Side chain choices for an antibody Fv against a DUF2147 protein

The target is a DUF2147 domain-containing protein from Saprospiraceae, possibly just one domain of it. The site combines a set of strands rich in lysine and arginine with a largely hydrophobic loop.

Target sequence: MKYRISLFILLGIFVQSGFSQNAIGIWKNLDDSDGKEKSHIEIYEHNGKLRGKVIKLLPSATITKCDQCTGDKKGKSLVGMDILWDMVKVGNKWENGEILDPKSGKIYSCKIELDGKDKLKVRGFMGVSILGRTQTWYKVK

Starting Fv: VH: QVQLVQSGAEVKKPGSSVKVSCKASGGNTDLSGSMISWVRQAPGQGLEWMGGIFFIFDEINYAQKFQGRVTITADESTSTAYMELSSLRSEDTAVYYCARMNAKDLDFVWGQGTTVTVSS VL: DIQMTQSPSSVSTSVGDRVTITCRASQDIDDELAWYQQKPGKAPKLLIYDASKLLSGVPSRFSGSGSGTDFTLTISTLQPEDFATYYCQQVWWPPYTFGGGTKVDIK

A model of the two together, with the target as the first chain:
């Protein structure tokens, strides 16, 4: 019985599944003040860069529209809105993109990094990253 | 070049309060693109972050150790930040610094420090 | 809170020596680490941000490296003006805690 090739194929599949670390997927963010879920964000790829779209608002969300936004986003529903865009993969991180805060309508420079398999560190900043803060988004199953 | 000028040294009794000011002058005095932190240093000790006002995020954060005793405020029209520490104890004897980090100018400036002495 | 462990606490050294200072975070802070220099009676001065980026005007003998939890400040060829205390600070998540400091003294 010659199962060594099959074992490598299974390990190869397992390696692809277990070693593929990717920010693509559905993530939930939490309110910093009470720890409750506010929204689900889908991170997806477009033209080799990552984008993020609000796909669901949870009951603890305090807004449903971007009233403080400018331009085409002003007054629009958060569900269906891209709030993260143009993230470029740099090593094991994604950088050079931007993130929108729907409450303030402000846009920040952004970088993101996986923390294990179930957390995403999302840092918004202005100018240099030292002038920033990091949120944790959690994988939705 | 911007400077942060802090209020002068103070001697306080236990149980009282102190309010330290930190004024930006001589350069880009607009606070709106910045973060101002308050950091203290007890005699012979290291640096301890107390809290900060994050104009870029419209937020104020306090270290848990000081929550309930520290209040950070600012007056953007005078380019001045304030830190008030209440219920002073002898272990609050320290030099208190403000530090400003400005994204637009990449300007990272510390005030000269304010010595607060708490003694009976 | 994220604890920052800095070592050594002091070093006695001579002009021209290579000095290495380490800083360890209690959790992954990516590259969100700053290094400061402080001379007696003076406010701290930022040297390095994002673990490895020199602030404009800082001499090239200073370098920083590391990511995640382990970080290093190196002074390649110590100068007389470099005798000071050095601090790391994480700027990943509040409170933005400092290391305990490393005093670099003349031998």
């Amino acid at each position: 019985m010659k199962y060594r090739i099959s074992l490598f194929i299974l390990l190869g599949i397992f390696v692809q599944s277990g070693f593929s670390q990717n920010a693509i997927g559905i993530w939930k963010n939490l309110d910093d003040s009470d720890g409750k879920e506010k929204s689900h964000i889908e991170i997806y790829e477009h033209n080799g860069k990552l984008r993020g779209k609000v796909i669901k608002l949870l009951p603890s969300a305090t807004i449903t529209k971007c009233d403080q936004c400018t331009g085409d986003k002003k007054g629009k529903s958060l569900v269906g809105m891209d709030i993260l865009w143009d993230m470029v993969k740099v090593g094991n991180k994604w950088e050079n993109g931007e993130i929108l805060d729907p409450k303030s309508g402000k846009i920040y420079s952004c970088k993101i990094e996986l923390d294990g398999k179930d957390k995403l560190k999302v840092r918004g900043f202005m100018g240099v990253s030292i002038l920033g803060r990091t949120q944790t988004w959690y994988k939705v199953k | 070049q911007v400077q942060l000028v802090q209020s002068g040294a103070e001697v306080k009794k236990p149980g009282s309060s102190v309010k330290v000011s930190c004024k930006a002058s001589g350069g880009n005095t607009d606070l709106s693109g910045s973060m101002i932190s308050w950091v203290r240093q007890a005699p012979g000790q290291g640096l301890e972050w107390m809290g900060g006002i994050f104009f870029i995020f419209d937020e104020i954060n306090y270290a848990q150790k000081f929550q309930g005793r520290v209040t950070i405020t600012a007056d953007e029209s005078t380019s001045t930040a304030y830190m008030e520490l209440s219920s002073l104890r002898s272990e609050d004897t320290a030099v208190y610094y403000c530090a400003r980090m400005n994204a637009k100018d990449l300007d990272f400036v510390w005030g000269q420090g304010t010595t607060v002495t708490v003694s009976s | 809170d994220i604890q920052m462990t800095q070592s050594p606490s002091s070093v006695s050294t001579s002009v021209g020596d290579r000095v290495t200072i380490t800083c360890r975070a209690s959790q992954d802070i990516d590259d969100e680490l700053a290094w400061y220099q402080q001379k007696p009676g003076k406010a701290p001065k930022l040297l390095i941000y994002d673990a490895s980026k020199l602030l404009s005007g800082v001499p090239s003998r200073f370098s920083g490296s590391g990511s995640g939890t382990d970080f290093t400040l190196t002074i390649s060829t110590l100068q007389p003006e470099d005798f000071a205390t050095y601090y790391c600070q994480q700027v990943w998540w509040p409170p933005y805690t400092f290391g305990g400091g490393t005093k670099v003294d003349i031998k």

All structures and binding effects here are computed, and none comes from a measurement. Numbering runs sequentially along each chain. Each round is compared with the parent, meaning the best design so far.

In round 1, VL Glu32→Ile with VL Tyr96→Asp is predicted to give a better binder than the starting Fv. In CDR-L1, Glu32 forms salt bridges with target Lys111 and Arg123 and a hydrogen bond with Ser129. Isoleucine gives these up, still packs against Arg123 and Ser129, and adds Ile130, while VL Asp50 gains hydrogen bonds to Ser129 and the Ile130 backbone. In CDR-L3, Asp96 loses the tyrosine's bond to the target Gly132 backbone. Better packing against the loop is a plausible explanation, though neither substitution is tested alone. Both carry forward.

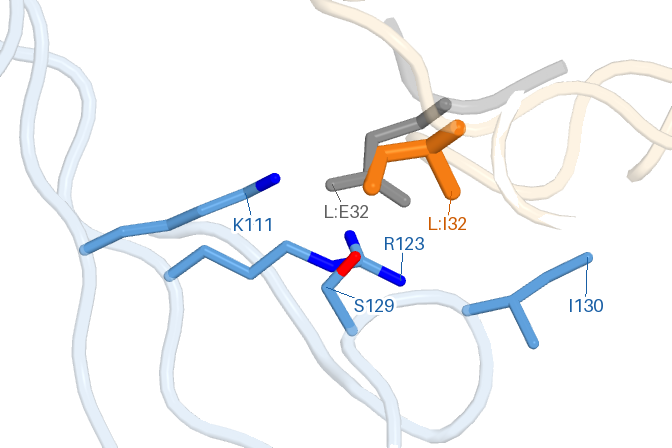
VL Glu32→Ile, with the old side chain gray, the new one orange, and target Lys111, Arg123, Ser129 and Ile130 blue. Only one of the repeated predictions is pictured each time, with dashes for its possible hydrogen bonds; the description keeps to bonds found in a majority of the models.

Introducing VH Gly33→Tyr in round 2 increases predicted affinity. This CDR-H1 glycine has no lasting contact with the target, whereas tyrosine rests against target Met126. Methionine packs well with aromatic rings, so the gain probably comes from covering more of it. Tyr33 joins the parent.

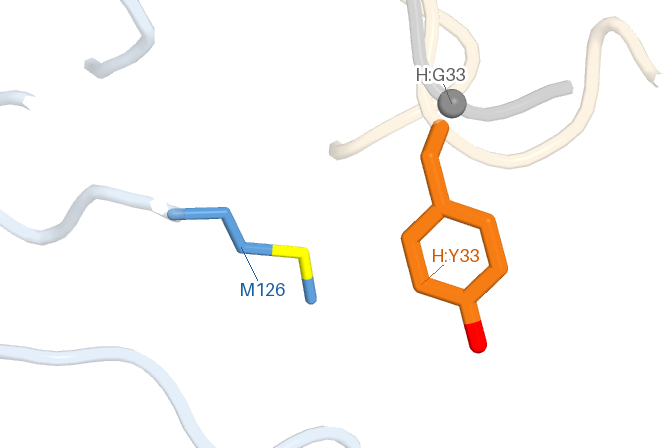
VH Gly33→Tyr beside target Met126.

Round 3's VL Leu33→Gly seems to hurt predicted binding and is dropped. Both residues only graze target Ile130, so direct contacts explain little. This position usually points into the VL core, and glycine may leave CDR-L1 poorly supported.

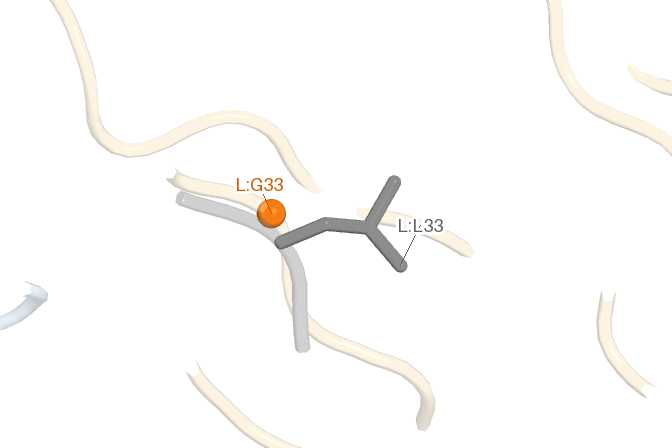
VL Leu33→Gly, with no target residue near enough to draw.

Against the parent, VH Phe55→Leu with VH Asp58→Asn in round 4 is predicted to leave binding about the same. These CDR-H2 residues lose their backbone hydrogen bond and salt bridge, respectively, to target Lys106. Those links may be worth little, as is common for polar contacts competing with water. The parent stays.

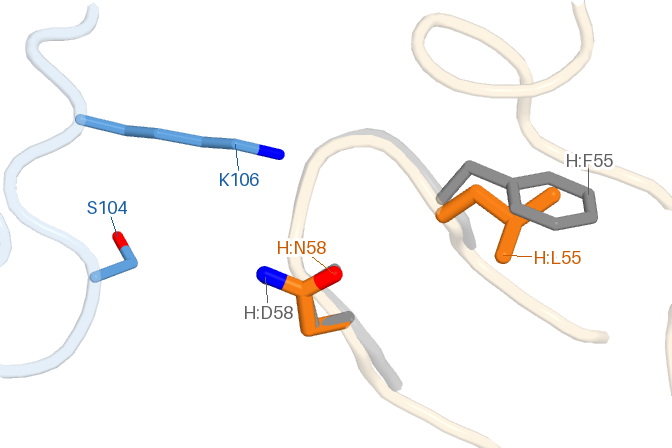
VH Asp58→Asn and Phe55→Leu near target Ser104 and Lys106.

Introducing VL Ile32→Glu and VL Trp92→Tyr in round 5 sharply decreases predicted affinity. Glu32 recovers its salt bridges but loses target Ile130, and VL Asp50 loses a hydrogen bond to Ser129. In CDR-L3, Tyr92 makes backbone hydrogen bonds to target Arg123 and Thr134 but lacks the tryptophan's packing on those two and Lys121. Either substitution could contribute, but evidently the restored salt bridges are not enough. Neither is kept.

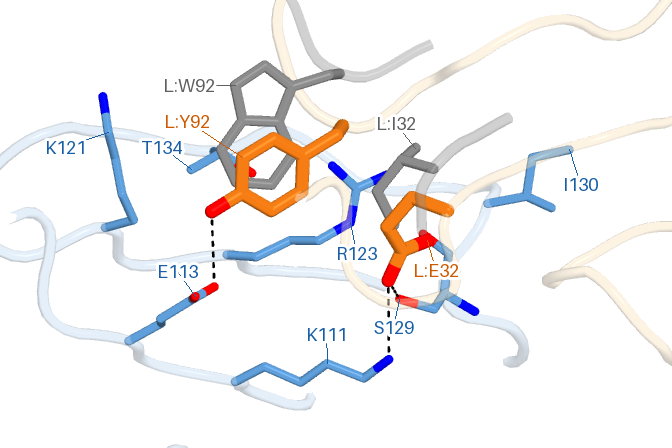
VL Ile32→Glu and Trp92→Tyr among target Lys111, Lys121, Arg123, Ile130 and Thr134.

In round 6, VL Asp28→Trp with VL Asp30→Tyr seems to hurt predicted binding badly. Both aspartates sit near target Glu113, so removing them relieves some repulsion, but Asp30 also pairs with target Lys93 and Lys111. Tyr30 instead leans on Glu113 and Lys121, and Trp28 finds no stable partner. The lost salt bridges probably outweigh these gains, and the parent stands.

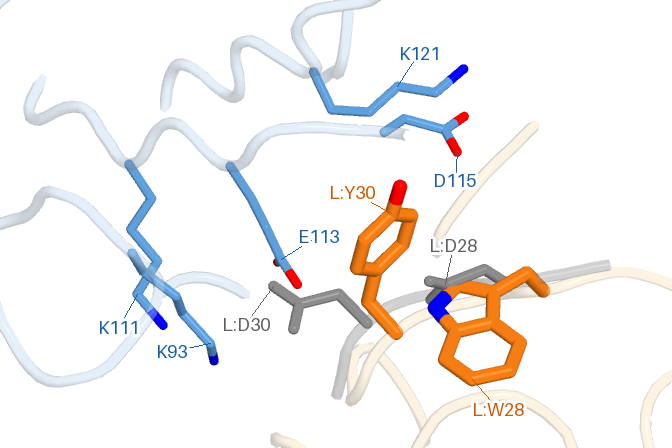
VL Asp30→Tyr and Asp28→Trp near target Lys93, Lys111, Glu113 and Lys121.

Round 7's VL Asp31→Asn with VL Ile32→Arg is predicted to give a much poorer binder. Asn31 loses the salt bridge to target Lys111, and neighboring VL Asp30 loses its own. Arg32 hydrogen bonds to target Ser129 but gives up Ile130 and brings positive charge next to Lys111 and Arg123. Removing an acid and adding a base likely both work against this basic patch. The pair is discarded.

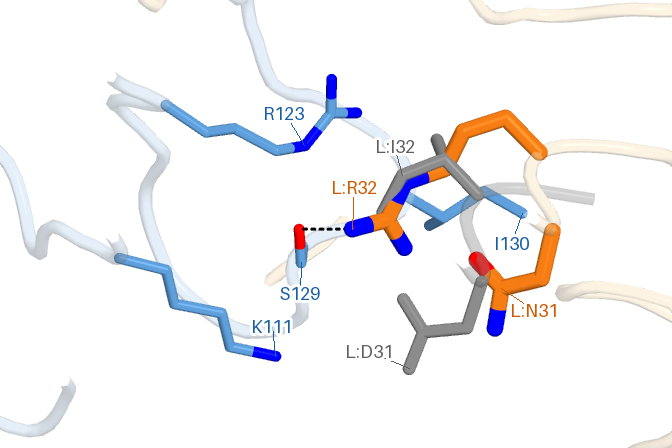
VL Ile32→Arg and Asp31→Asn by target Lys111, Arg123, Ser129 and Ile130.

Introducing VH Phe55→Met and VL Asp50→Lys in round 8 greatly lowers predicted affinity. In CDR-L2, Asp50 accepts hydrogen bonds from target Ser129 and the backbone of Ser129 and Ile130. Lysine cannot do that and sits close to target Lys111, whose salt bridge with VL Asp31 disappears. Met55 loses the backbone bond to target Lys106, but so does Leu55 in round 4 without obvious cost, making the charge reversal the likelier cause. The parent is retained.

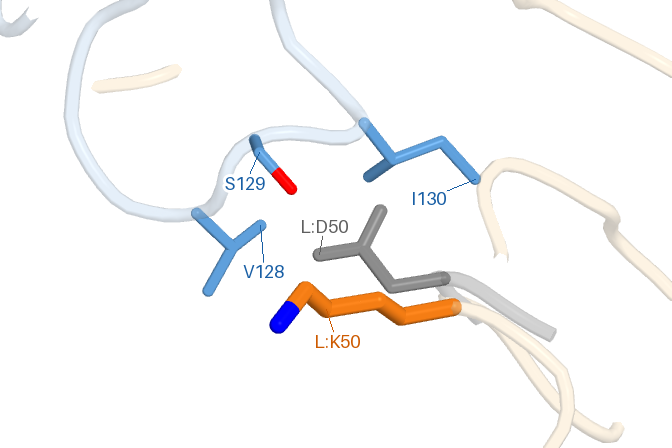
VL Asp50→Lys beside target Val128, Ser129 and Ile130.

In round 9, VH Phe55→Tyr with VH Phe57→Ile seems to do little to predicted binding. Tyr55 keeps the backbone bond to target Lys106. Ile57 still touches target Tyr108 and Arg133 but no longer reaches Gly124 or Gly132. VH Glu59 loses its salt bridge to Arg133 as VH Asn61 gains a hydrogen bond there, so CDR-H2 may simply be trading contacts. Neither substitution carries forward.

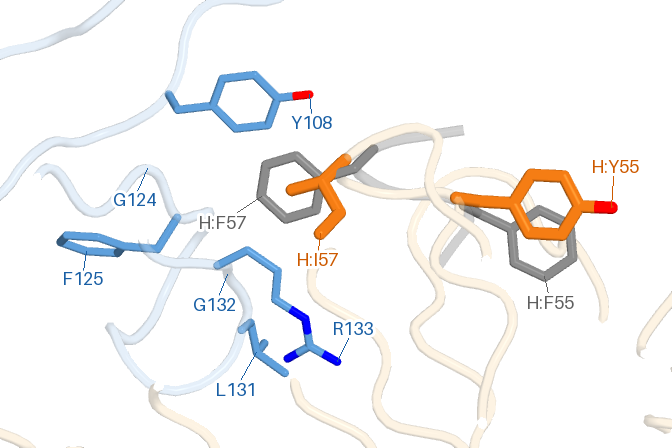
VH Phe57→Ile and Phe55→Tyr near target Tyr108, Gly124, Gly132 and Arg133.

Against the parent, round 10's VH Phe57→Ser with VL Asp96→Tyr is predicted to yield a better binder. Serine keeps only the contact with target Arg133, and the restored Tyr96 just brushes Gly132, so their own contacts hardly explain it. Elsewhere, VH Ile56 and Phe108 gain packing on target Leu131. The loop may sit better with an uncharged residue at VL 96, although the pair is not separated. Both enter the parent.

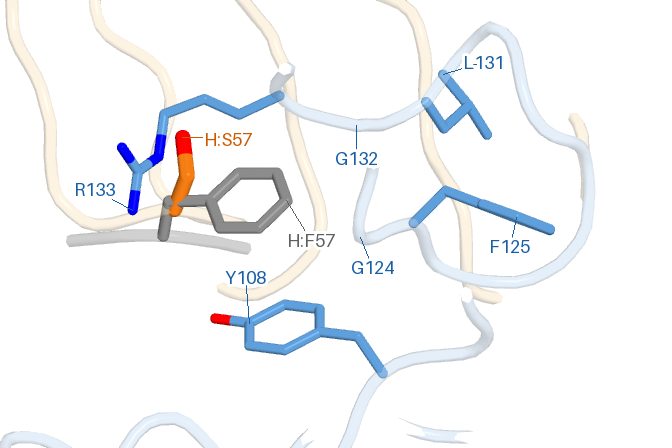
VH Phe57→Ser near target Tyr108, Gly124, Gly132 and Arg133.

Introducing VL Asp30→Gly and VL Tyr96→Glu in round 11 cuts predicted affinity steeply. Gly30 forfeits the salt bridges to target Lys93 and Lys111. Glu96 gains one to target Arg133, but CDR-H2 loses its links to Lys106, and VH Ile56 comes off Leu131. As in round 6, removing Asp30 accompanies a large loss, though the acid at 96 may share the blame. Both are rejected.

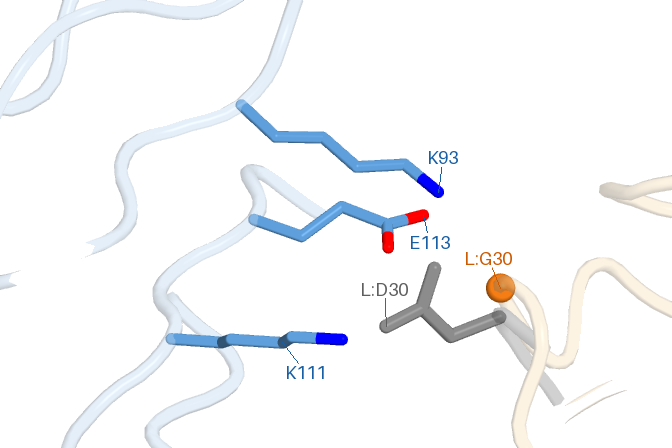
VL Asp30→Gly near target Lys93, Lys111 and Glu113.

Round 12's VH Leu106→Phe seems to make no real difference to predicted binding. Either side chain at this CDR-H3 position packs against target Val128, and the ring finds no extra partner, suggesting leucine is already large enough. Leu106 stays.

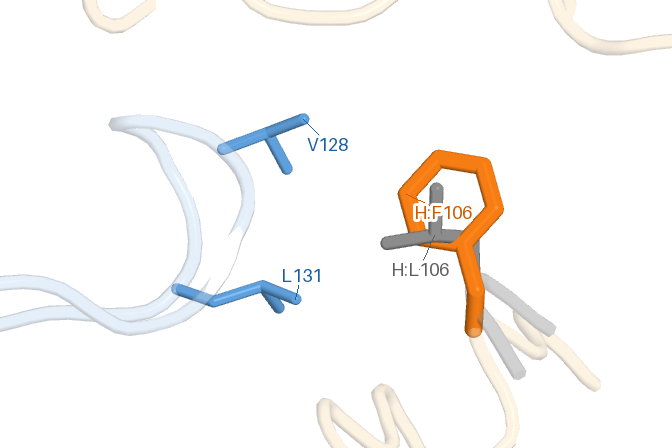
VH Leu106→Phe beside target Val128 and Leu131.

In round 13, VH Ile56→Leu is predicted to leave a far poorer binder. Leucine keeps the backbone hydrogen bond to target Tyr108 and the contact with Met126, but packs on Tyr108 in place of Leu131. VH Phe108 also loses Leu131, and the CDR-H2 links to target Lys106 go. Since the two side chains are isomers, shape is the likely issue, with isoleucine's β-branch fitting the loop better. Ile56 remains.

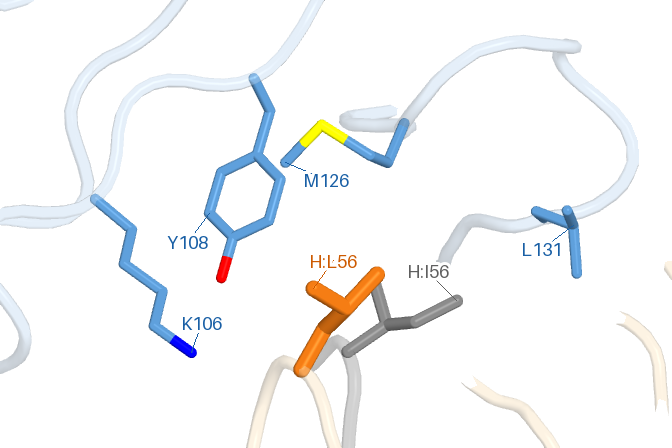
VH Ile56→Leu among target Lys106, Tyr108, Met126 and Leu131.

Introducing VH Leu106→Val and VL Tyr49→His in round 14 strongly reduces predicted affinity. The shorter Val106 scarcely reaches target Val128. At framework position 49, histidine still touches target Val128 and Ile130, but with a smaller, more polar ring. Together they probably leave this hydrophobic stretch less well covered, and neither is adopted.

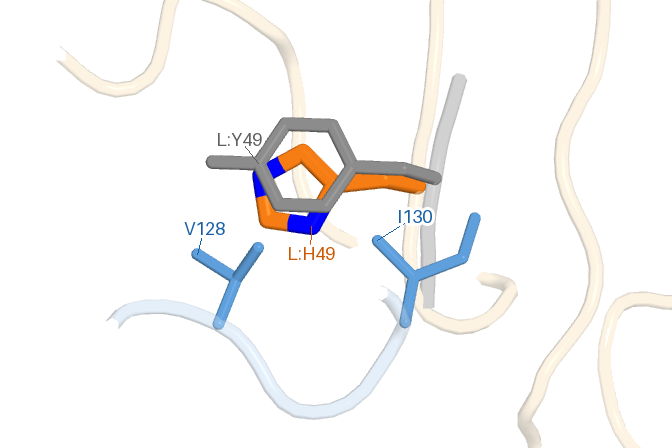
VL Tyr49→His against target Val128 and Ile130.

In round 15, VL Ile32→Val with VL Asp50→Ala seems to hurt predicted binding a great deal. Valine keeps isoleucine's partners, target Arg123, Ser129 and Ile130. Alanine loses all of Asp50's hydrogen bonds to the loop, and a new bond from VL Asp31 to Ser129 does not make up the loss. That points to Asp50, though the smaller valine may also cost something. The parent is unchanged.

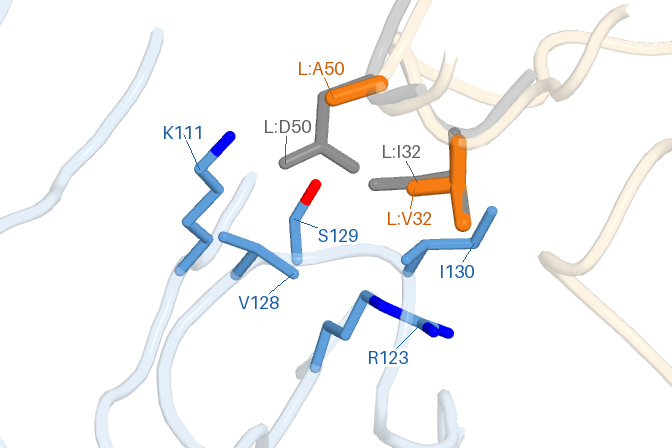
VL Ile32→Val and Asp50→Ala by target Arg123, Ser129 and Ile130.

Against the parent, VH Ser57→Phe with VL Trp92→Tyr in round 16 is predicted to give a better binder. Phe57 extends serine's lone contact with target Arg133 to Tyr108, Gly124, Leu131 and Gly132, where the glycines leave room for a ring. Tyr92 gives up packing on target Lys121 and Arg123, keeps it on Thr134, and shifts its backbone bond from Thr134 to Arg123. The ring's wider reach may explain the gain, but neither substitution is isolated. Both are kept, and Tyr92's presence here suggests Glu32 is the main problem in round 5.

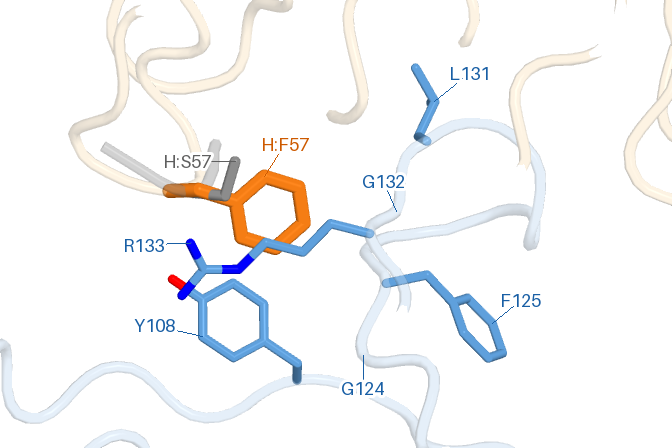
VH Ser57→Phe against target Tyr108, Gly124, Leu131, Gly132 and Arg133.

This is the best design overall, predicted to bind far better than the start, with a confidently modelled interface. Its net substitutions are VH Gly33→Tyr, VL Glu32→Ile and VL Trp92→Tyr.

Final Fv: VH: QVQLVQSGAEVKKPGSSVKVSCKASGGNTDLSYSMISWVRQAPGQGLEWMGGIFFIFDEINYAQKFQGRVTITADESTSTAYMELSSLRSEDTAVYYCARMNAKDLDFVWGQGTTVTVSS VL: DIQMTQSPSSVSTSVGDRVTITCRASQDIDDILAWYQQKPGKAPKLLIYDASKLLSGVPSRFSGSGSGTDFTLTISTLQPEDFATYYCQQVYWPPYTFGGGTKVDIK

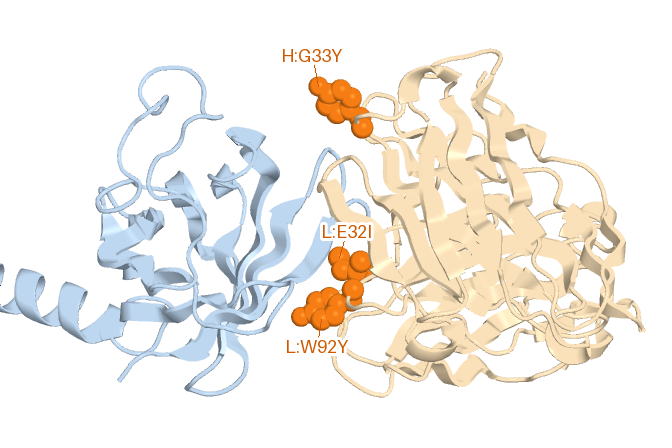
The final complex, with the target pale blue, the Fv pale orange and side chains that differ from the start as orange spheres.

The predictions favor close nonpolar packing around the target loop from Met126 to Leu131. That means VH Tyr33 on Met126, VH Ile56 on Met126 and Leu131, leucine or phenylalanine at VH 106 on Val128, and VL Tyr49 and Ile32 on Ile130. They also favor acids in specific places: VL Asp50 to hydrogen bond with the loop, and VL Asp30 and Asp31 facing the target's Lys93 and Lys111 patch. VH 55, 57 and 58 appear more forgiving, and the best design has aromatics at VH 57, VL 92 and VL 96.

The clearest things to avoid are leucine at VH 56 and glycine at VL 33, each predicted to hurt on its own. The paired substitutions also argue against either charge at VL 32, removing the acids at VL 30, 31 or 50, and shrinking the side chains around target Val128.